The binder sits against a mostly nonpolar patch of β strands and adjoining loops, edged by a few charged residues. The patch belongs to a succinylglutamate desuccinylase/aspartoacylase family protein from an unclassified *Cetobacterium*, and the sequence shown may be only one domain of it.

Target sequence: MGNEWNRIRAEKGGYVENKVQIMDKVKKGDILFVQYDAFGKKIKEYITDNDGVVASIKDYPYSEPGDSLGRVIYTNNK

The starting binder is a minibinder of 93 residues that folds into three helices.

Starting binder sequence: SEEEVANKALNAFLDALGVREEYKDDPKLRKVALEKYIKLEALFDKLDEVEEKKEKGELSEEEVKRRYEKLHKKVFKLLRELKKAIEEAKKNN

The two are predicted to dock like this:
């Protein structure tokens, strides 16, 4: 268990709303984060590519491109 | 200040764990959360080091898998301990 994982990085700058909590079990395709521009317009949704457990979430709601938003440890549900 | 920054980081961590305002200030919970936060950050740093070595071709696929499994087990242990502390805080408030 836990031999694969993904770090989700911001592709854009802006305010990030977390849709999950640390320790949440997530399924492939679940939305983890939603990002907004300075005018409150949704500009990006970040999803998990595999089933897993949320292991970390960024400690500040504003992000720049490249910032780590969080980690998902995959559970190998094949 | 450093204390003010650290308190904001701990509060953000508790928010990310789903800890509600009713028990967010529980001193036993905050002590455990701070201790585990520090340990989790150290584990994530080690995971970053493994990823860096993997990208440089310095580790075999088997060694990468072994190191990930070991570090992820430690992460899950800390998360389970956090879950227990949260449940105790809920019962006491």
């Amino acid at each position: 268990m836990g031999n694969e994982w993904n770090r989700i990085r911001a592709e854009k700058g802006g305010y990030v709303e977390n849709k999950v909590q640390i320790m949440d079990k997530v399924k492939k395709g679940d939305i983890l984060f939603v990002q907004y521009d300075a005018f409150g317009k949704k500009i990006k949704e970040y999803i998990t590519d595999n089933d897993g457990v949320v292991a970390s979430i960024k400690d500040y709601p504003y992000s720049e491109p490249g910032d780590s938003l969080g980690r998902v440890i995959y559970t190998n549900n094949k | 200040s450093e204390e003010e920054v650290a308190n904001k980081a701990l509060n953000a961590f508790l928010d990310a764990l789903g800890v509600r305002e009713e028990y967010k200030d529980d001193p036993k919970l905050r002590k455990v959360a701070l201790e585990k936060y520090i340990k989790l950050e150290a584990l994530f740093d080690k995971l970053d080091e493994v990823e860096e070595k993997k990208e440089k071709g310095e580790l075999s696929e088997e060694e990468v898998k072994r190191r990930y499994e070991k570090l992820h087990k430690k992460v899950f242990k800390l998360l389970r301990e956090l879950k227990k502390a949260i449940e105790e805080a809920k019962k006491n408030n």

Helix 1 of the binder lies over the target's I22, I57 and D59. Helix 2 crosses the target's W5, R7, A55, S56 and R71. Helix 3 runs along the target's N-terminal residues M1 to W5, then V53 and I73, and ends near M23. Each trial applies its edits together to the running best, meaning the best design so far. Structures and outcomes alike are computed, read from predicted models at the binding interface, and none is measured.

## Trial 1: helices 1 and 3

The edits are A16→P, L17→V and K83→S. Their predicted effect on target engagement is a large reduction relative to the running best, which stays unchanged. In the running best, the binder's A16 forms a backbone-to-backbone hydrogen bond with the target's I22 and touches I57, L17 rests on I22, and K83 lies along M23. The variant's model settles on no dependable placement, so its new contacts cannot be read. Proline fits poorly inside a helix, which may be part of the reason.

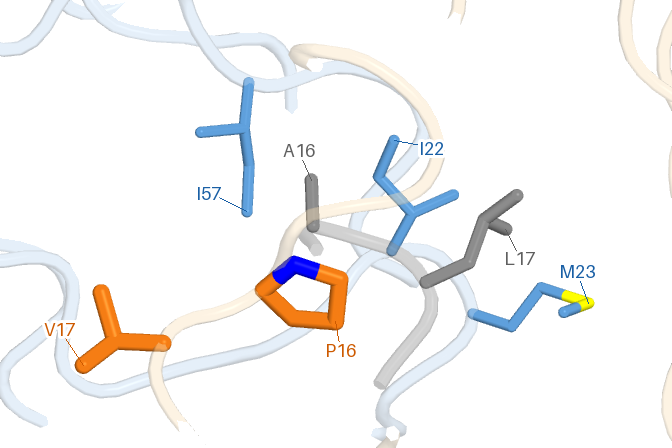
Close-up of A16→P and L17→V laid onto the earlier design's pose, with the old side chains gray, the new ones orange and the target's I22, M23 and I57 blue. These views use one predicted model apiece and draw its polar contacts as dashes; the text goes by what most predictions agree on, which may be fewer bonds.

## Trial 2: helices 1 and 3

The edits are F13→L, L17→V and Y68→H. The variant is predicted to associate with the target far less readily than the running best, and none of the three is kept. The binder's F13 and L17 both cover the target's I22, while Y68 stacks against W5. No reliable pose emerges for the variant. Leucine and valine are smaller than the residues they replace, so a thinner nonpolar cover over I22 is a plausible cause.

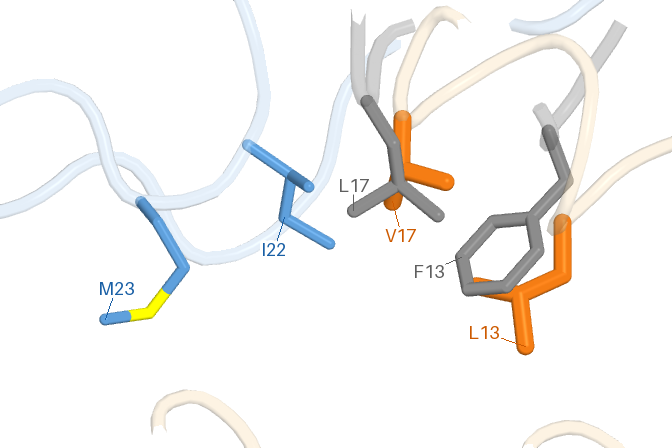
Close-up of F13→L and L17→V beside the target's I22 and M23.

## Trial 3: helices 1 and 3

The edits are L17→R and H72→W. The way I see it, the pair is a large predicted loss for binding, and the running best stands. The binder's L17 touches the target's I22. Its H72 makes a side-chain hydrogen bond to the backbone of G2 and contacts E4, W5 and I73. The model gives the variant no trustworthy position. A charged arginine is probably a poor partner for nonpolar I22, though the effect of W72 cannot be separated from it.

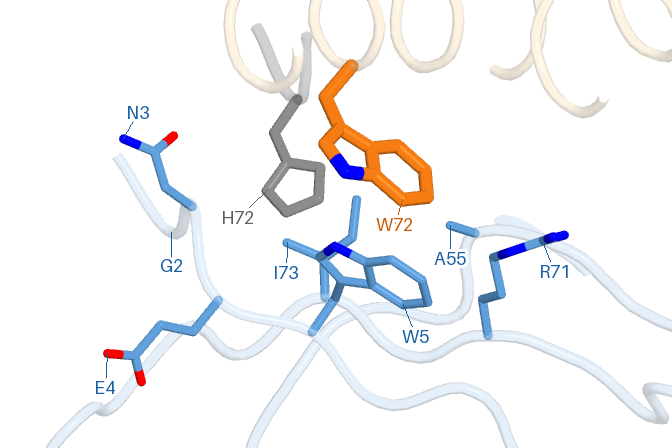
Close-up of H72→W with the target's G2, N3, E4, W5, A55, R71 and I73.

## Trial 4: helices 2 and 3

The edits are L47→Y, E51→S and F76→W. The variant's predicted grip on the target is much looser than before, so the running best is retained. There, the binder's L47 only grazes the target's R71, E51 lies against W5, and F76 fills a nonpolar spot formed by M1, V53 and I73. The variant has no pose worth reading. Tyrosine and tryptophan are larger than the side chains they replace, and crowding may contribute.

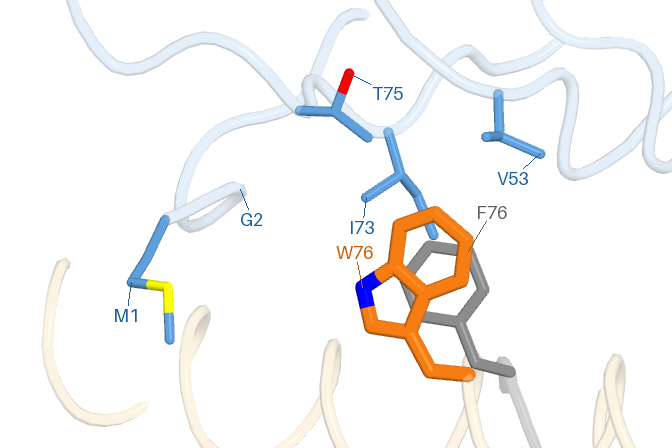
Close-up of F76→W with the target's M1, G2, V53, I73 and T75.

## Trial 5: helices 1 and 3

The edits are A12→S, E69→A and L79→F. Relative to the running best, they seem to favor predicted complex formation with the target, and all three are carried forward. The binder's L79 touches only the target's M23, whereas F79 reaches I22, M23, V53 and A55. S12 keeps the contact with D59, A69 has a weaker hold on N3 than E69 had, and the unedited L17 gains M23. The larger nonpolar surface of phenylalanine likely helps, but no variant isolates it.

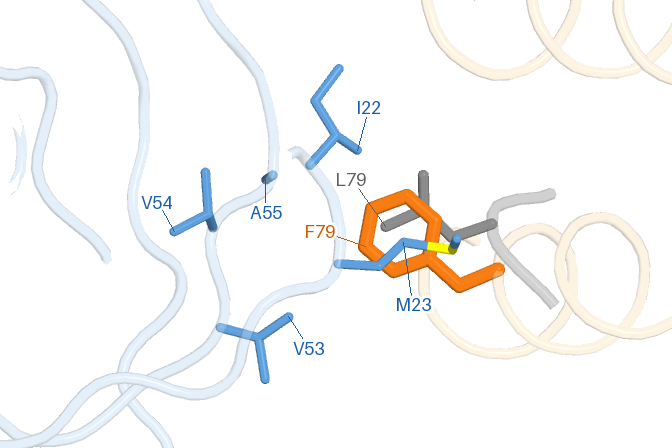
Close-up of L79→F with the target's I22, M23, V53, V54 and A55.

## Trial 6: helices 1 and 3

The edits are F13→Y, L82→H and K83→Y. Their predicted effect on target engagement is a large reduction relative to the running best, which is left as it was. The binder's F13 covers the target's I22, and L82 and K83 both lie against M23. The variant yields no dependable pose. Tyrosine at 13 and histidine at 82 add polarity opposite nonpolar residues, a possible but unproven cause.

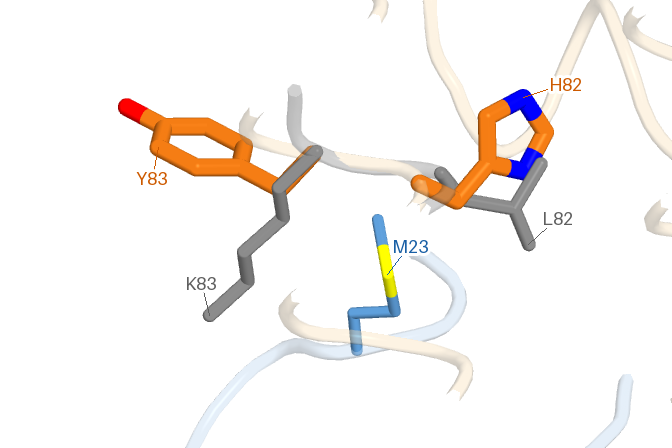
Close-up of L82→H and K83→Y laid onto the earlier design's pose, near the target's M23.

## Trial 7: helix 3

The edits are K65→Q and V75→I. The variant is predicted to associate with the target more readily than the running best, and both edits are carried forward. The binder's K65 makes only slight contact with the target's N3, while Q65 rests firmly on it. I75 keeps the contact that V75 made with I73, and F79 gives up V53. An uncharged polar side chain may suit N3 better than lysine, though the share owed to I75 is unknown.

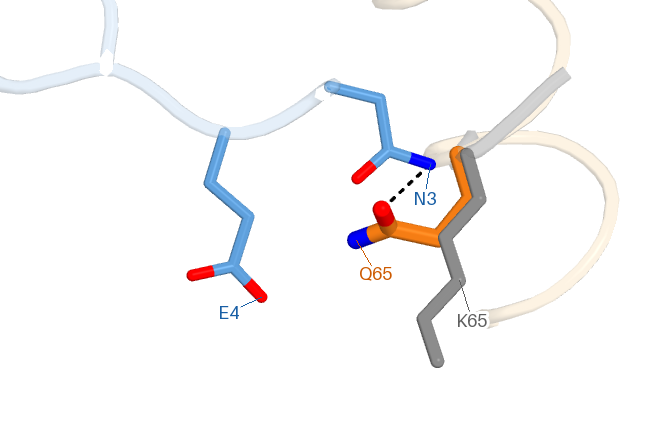
Close-up of K65→Q with the target's N3 and E4.

## Trial 8: helices 1 and 3

The edits are F13→L and F76→E. As I see it, this is a large predicted loss for binding, and the running best does not change. The binder's F13 lies on the target's I22, and F76 sits among M1, V53 and I73. The variant's placement is too uncertain to show what replaces these contacts. Glutamate would put a negative charge into a nonpolar setting, which probably hurts.

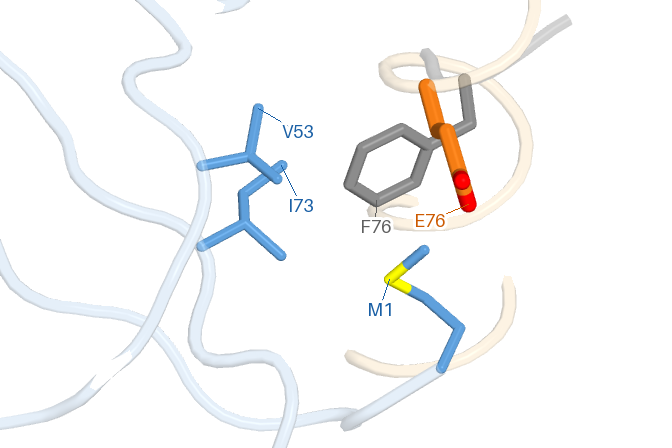
Close-up of F76→E laid onto the earlier design's pose, with the target's M1, V53 and I73.

## Trial 9: helices 2 and 3

The edits are Y37→K and H72→I. The variant's predicted grip on the target is tighter than before, so both edits join the running best. The binder's Y37 has only a faint contact with the target's D59, and K37 has no steady one. I72 loses the hydrogen bond that H72 made to the backbone of G2, along with contacts to E4 and W5. It keeps G2, N3 and I73 and adds M1. Nonpolar isoleucine plausibly matches M1 and I73 better than histidine does.

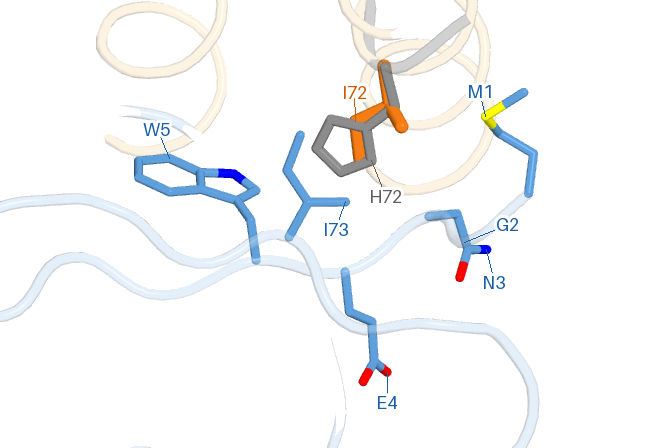
Close-up of H72→I with the target's M1, G2, N3, E4, W5 and I73.

## Trial 10: helices 2 and 3

The edits are D48→Y and Q65→E. Relative to the running best, they seem to disfavor predicted complex formation with the target, and they are dropped. The binder's D48 forms salt bridges with the target's R7 and R71, while Y48 manages a hydrogen bond and contact with R7 alone. Q65 bonds to N3, but E65 holds nothing steadily. E51 also loses W5. Removing a negative charge that pairs with two arginines is a likely factor.

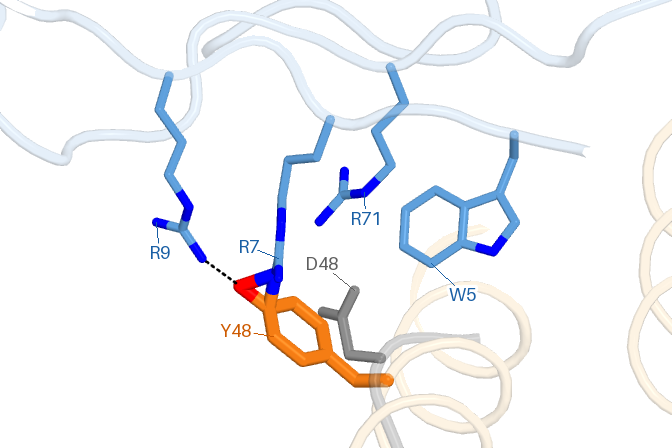
Close-up of D48→Y with the target's W5, R7, R9 and R71.

## Trial 11: helices 2 and 3

The edits are L47→Q and I75→T. Their predicted effect on target engagement is a reduction relative to the running best, which stays in place. The binder's Q47 keeps L47's contact with the target's W5 and adds a hydrogen bond to R71, and T75 still touches I73. F44 and I72 gain W5, but E51 loses it, and S12 loses its hydrogen bond to the backbone of D59. These mixed changes do not settle the cause. Both edits do put more polar side chains against nonpolar residues, which may matter.

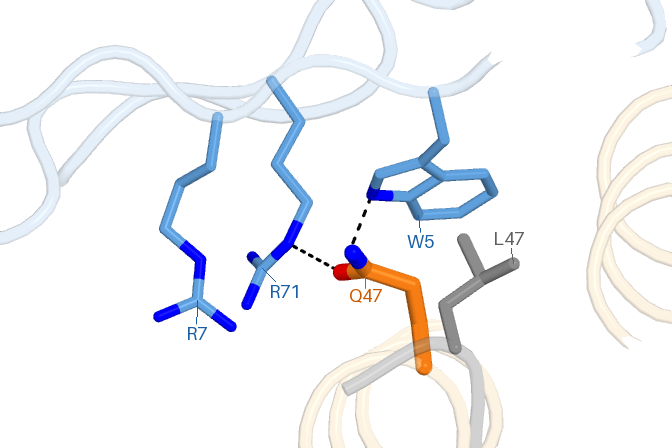
Close-up of L47→Q with the target's W5, R7 and R71.

## Trial 12: helix 2

The edits are D48→W and E51→Q. The variant is predicted to associate with the target far less readily than the running best, and neither edit is kept. The binder's D48 bridges the target's R7 and R71, and E51 pairs with R7 while lying on W5. W48 merely rests on R7, and Q51 scarcely meets W5. A69 gains contact with N3. Both edits remove a negative charge facing arginine, the likeliest reason.

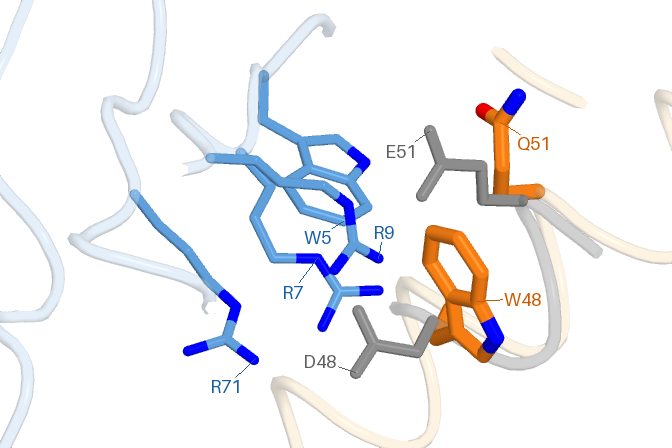
Close-up of D48→W and E51→Q with the target's W5, R7, R9 and R71.

## Trial 13: helices 2 and 3

The edits are L47→K, F76→W and F79→L. To my eye, the set is a large predicted loss for binding, and the running best holds. The binder's K47 keeps the target's W5. W76 retains V53 and I73 but loses M1, and L79 keeps only M23 of the contacts F79 made with I22, M23 and A55. E51 loses W5, and Y68 loses both N3 and W5. Leucine's smaller size probably explains the shrunken contact at 79, but not necessarily the whole outcome.

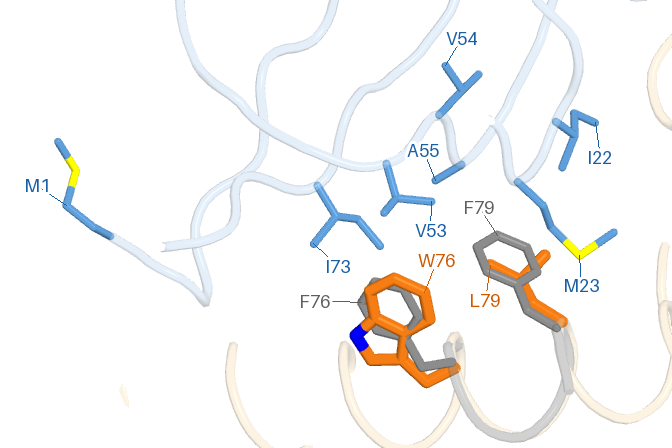
Close-up of F76→W and F79→L with the target's M1, I22, M23, V53, V54, A55 and I73.

## Trial 14: helices 1 and 3

The edits are A16→Q and A69→S. The variant's predicted grip on the target is about as tight as before, and the running best remains without them. The binder's Q16 keeps the backbone bond to the target's I22 and the contacts with I22 and I57, and adds side-chain hydrogen bonds to the backbone of I57 and K58. S69 touches G2 and N3 as lightly as A69 does. The contacts do not show why the extra bonds bring no net gain.

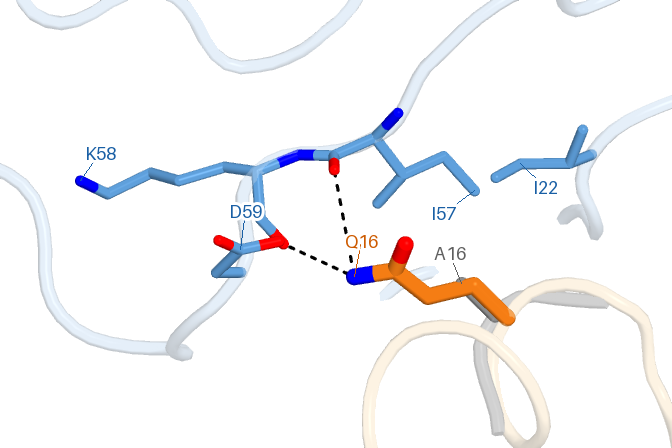
Close-up of A16→Q with the target's I22, I57, K58 and D59.

## Trial 15: helices 1 and 3

The edits are A16→V and I75→L. Relative to the running best, they seem to disfavor predicted complex formation with the target, and they go no further. The binder's V16 preserves every contact of A16 with the target's I22 and I57, including the backbone bond. L75 keeps I73 and adds A55. Nothing in these contacts accounts for the decline.

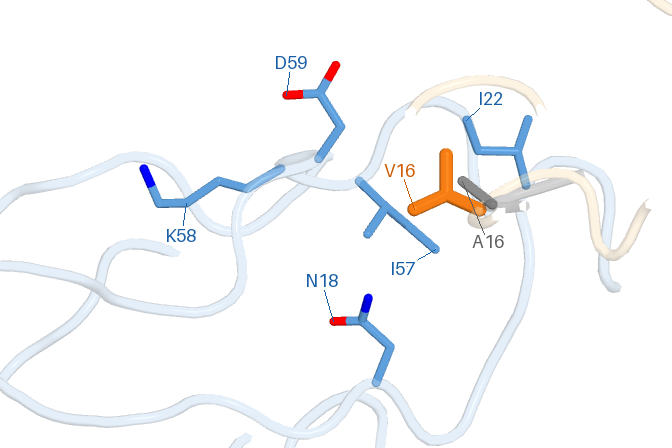
Close-up of A16→V with the target's N18, I22, I57, K58 and D59.

## Trial 16: helices 1 and 3

The edits are S12→D, I75→L and F76→L. Their predicted effect on target engagement is a large reduction relative to the running best, which is unchanged. The binder's S12 bonds to the backbone of the target's D59, whereas D12 places a like charge near it. L75 keeps I73, but L76 holds only M1, losing V53 and I73. E51 loses W5 and its salt bridge with R7, outweighing new contacts from L17 to M23, A69 to N3 and F79 to V53. Repulsion between the two aspartates is one probable contributor.

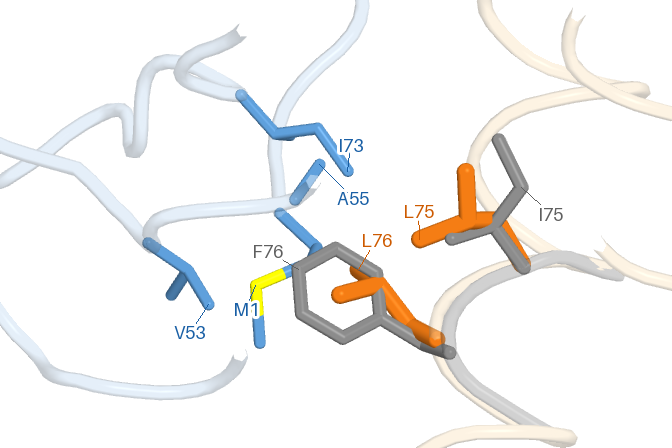
Close-up of I75→L and F76→L with the target's M1, V53, A55 and I73.

## Trial 17: helices 1, 2 and 3

The edits are F13→P, E51→F and F76→Y. The variant is predicted to associate with the target far less readily than the running best, and all three are set aside. The binder's P13 loses the target's I22, F51 barely meets W5 and has no salt bridge with R7, and Y76 keeps V53 and I73 but not M1. S12 loses its bond to D59, I72 loses G2, and F79 loses I22. Losing the charge that pairs with R7 is one likely cause among several.

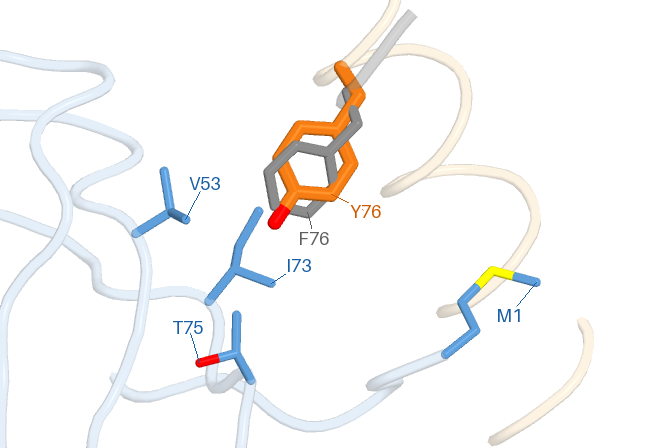
Close-up of F76→Y with the target's M1, V53, I73 and T75.

## The overall best

The overall best is the design formed in trial 9, carrying A12→S, Y37→K, K65→Q, E69→A, H72→I, V75→I and L79→F. It is predicted to bind far better than the starting binder, and its modelled interface is confident.

Overall best binder sequence: SEEEVANKALNSFLDALGVREEYKDDPKLRKVALEKKIKLEALFDKLDEVEEKKEKGELSEEEVQRRYAKLIKKIFKLFRELKKAIEEAKKNN

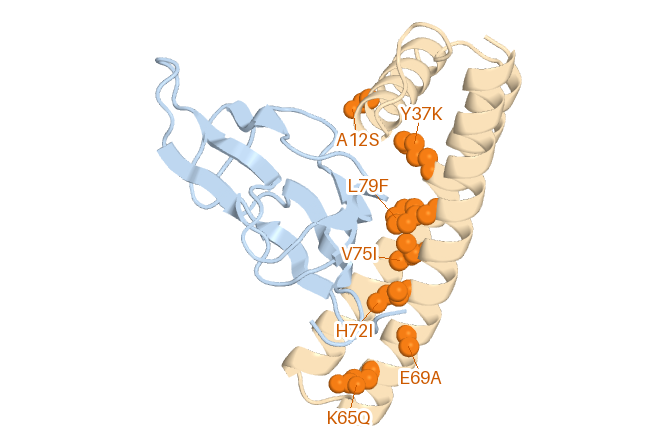
The whole complex, with the target pale blue, the binder pale orange and the side chains that differ from the start shown as orange spheres.

## What this target wants from a binder

Every trial combines edits, so these lessons are what the predictions favor, not proven effects of single residues.

The nonpolar core asks for well-fitted nonpolar side chains. On the binder, phenylalanine at 13 and leucine at 17 cover the target's I22, and every trial that changes either falls far behind. Phenylalanine at 76 serves M1, V53 and I73; tryptophan, tyrosine, leucine and glutamate there all appear in heavily losing sets. Phenylalanine at 79 is favored over leucine, and isoleucine suits 72 and 75. Leucine at 47 is the safe choice against W5.

The target's arginines call for acids: aspartate at 48 for R7 and R71, and glutamate at 51 for R7. No replacement tried at either position belongs to a winning set.

Position 16 needs a residue that preserves the helix and its backbone bond to I22. Alanine works, glutamine seems tolerated, and proline is best avoided. Near D59, serine at 12 is favored and a negative charge is a risk. Near N3, glutamine at 65 looks better than lysine or glutamate.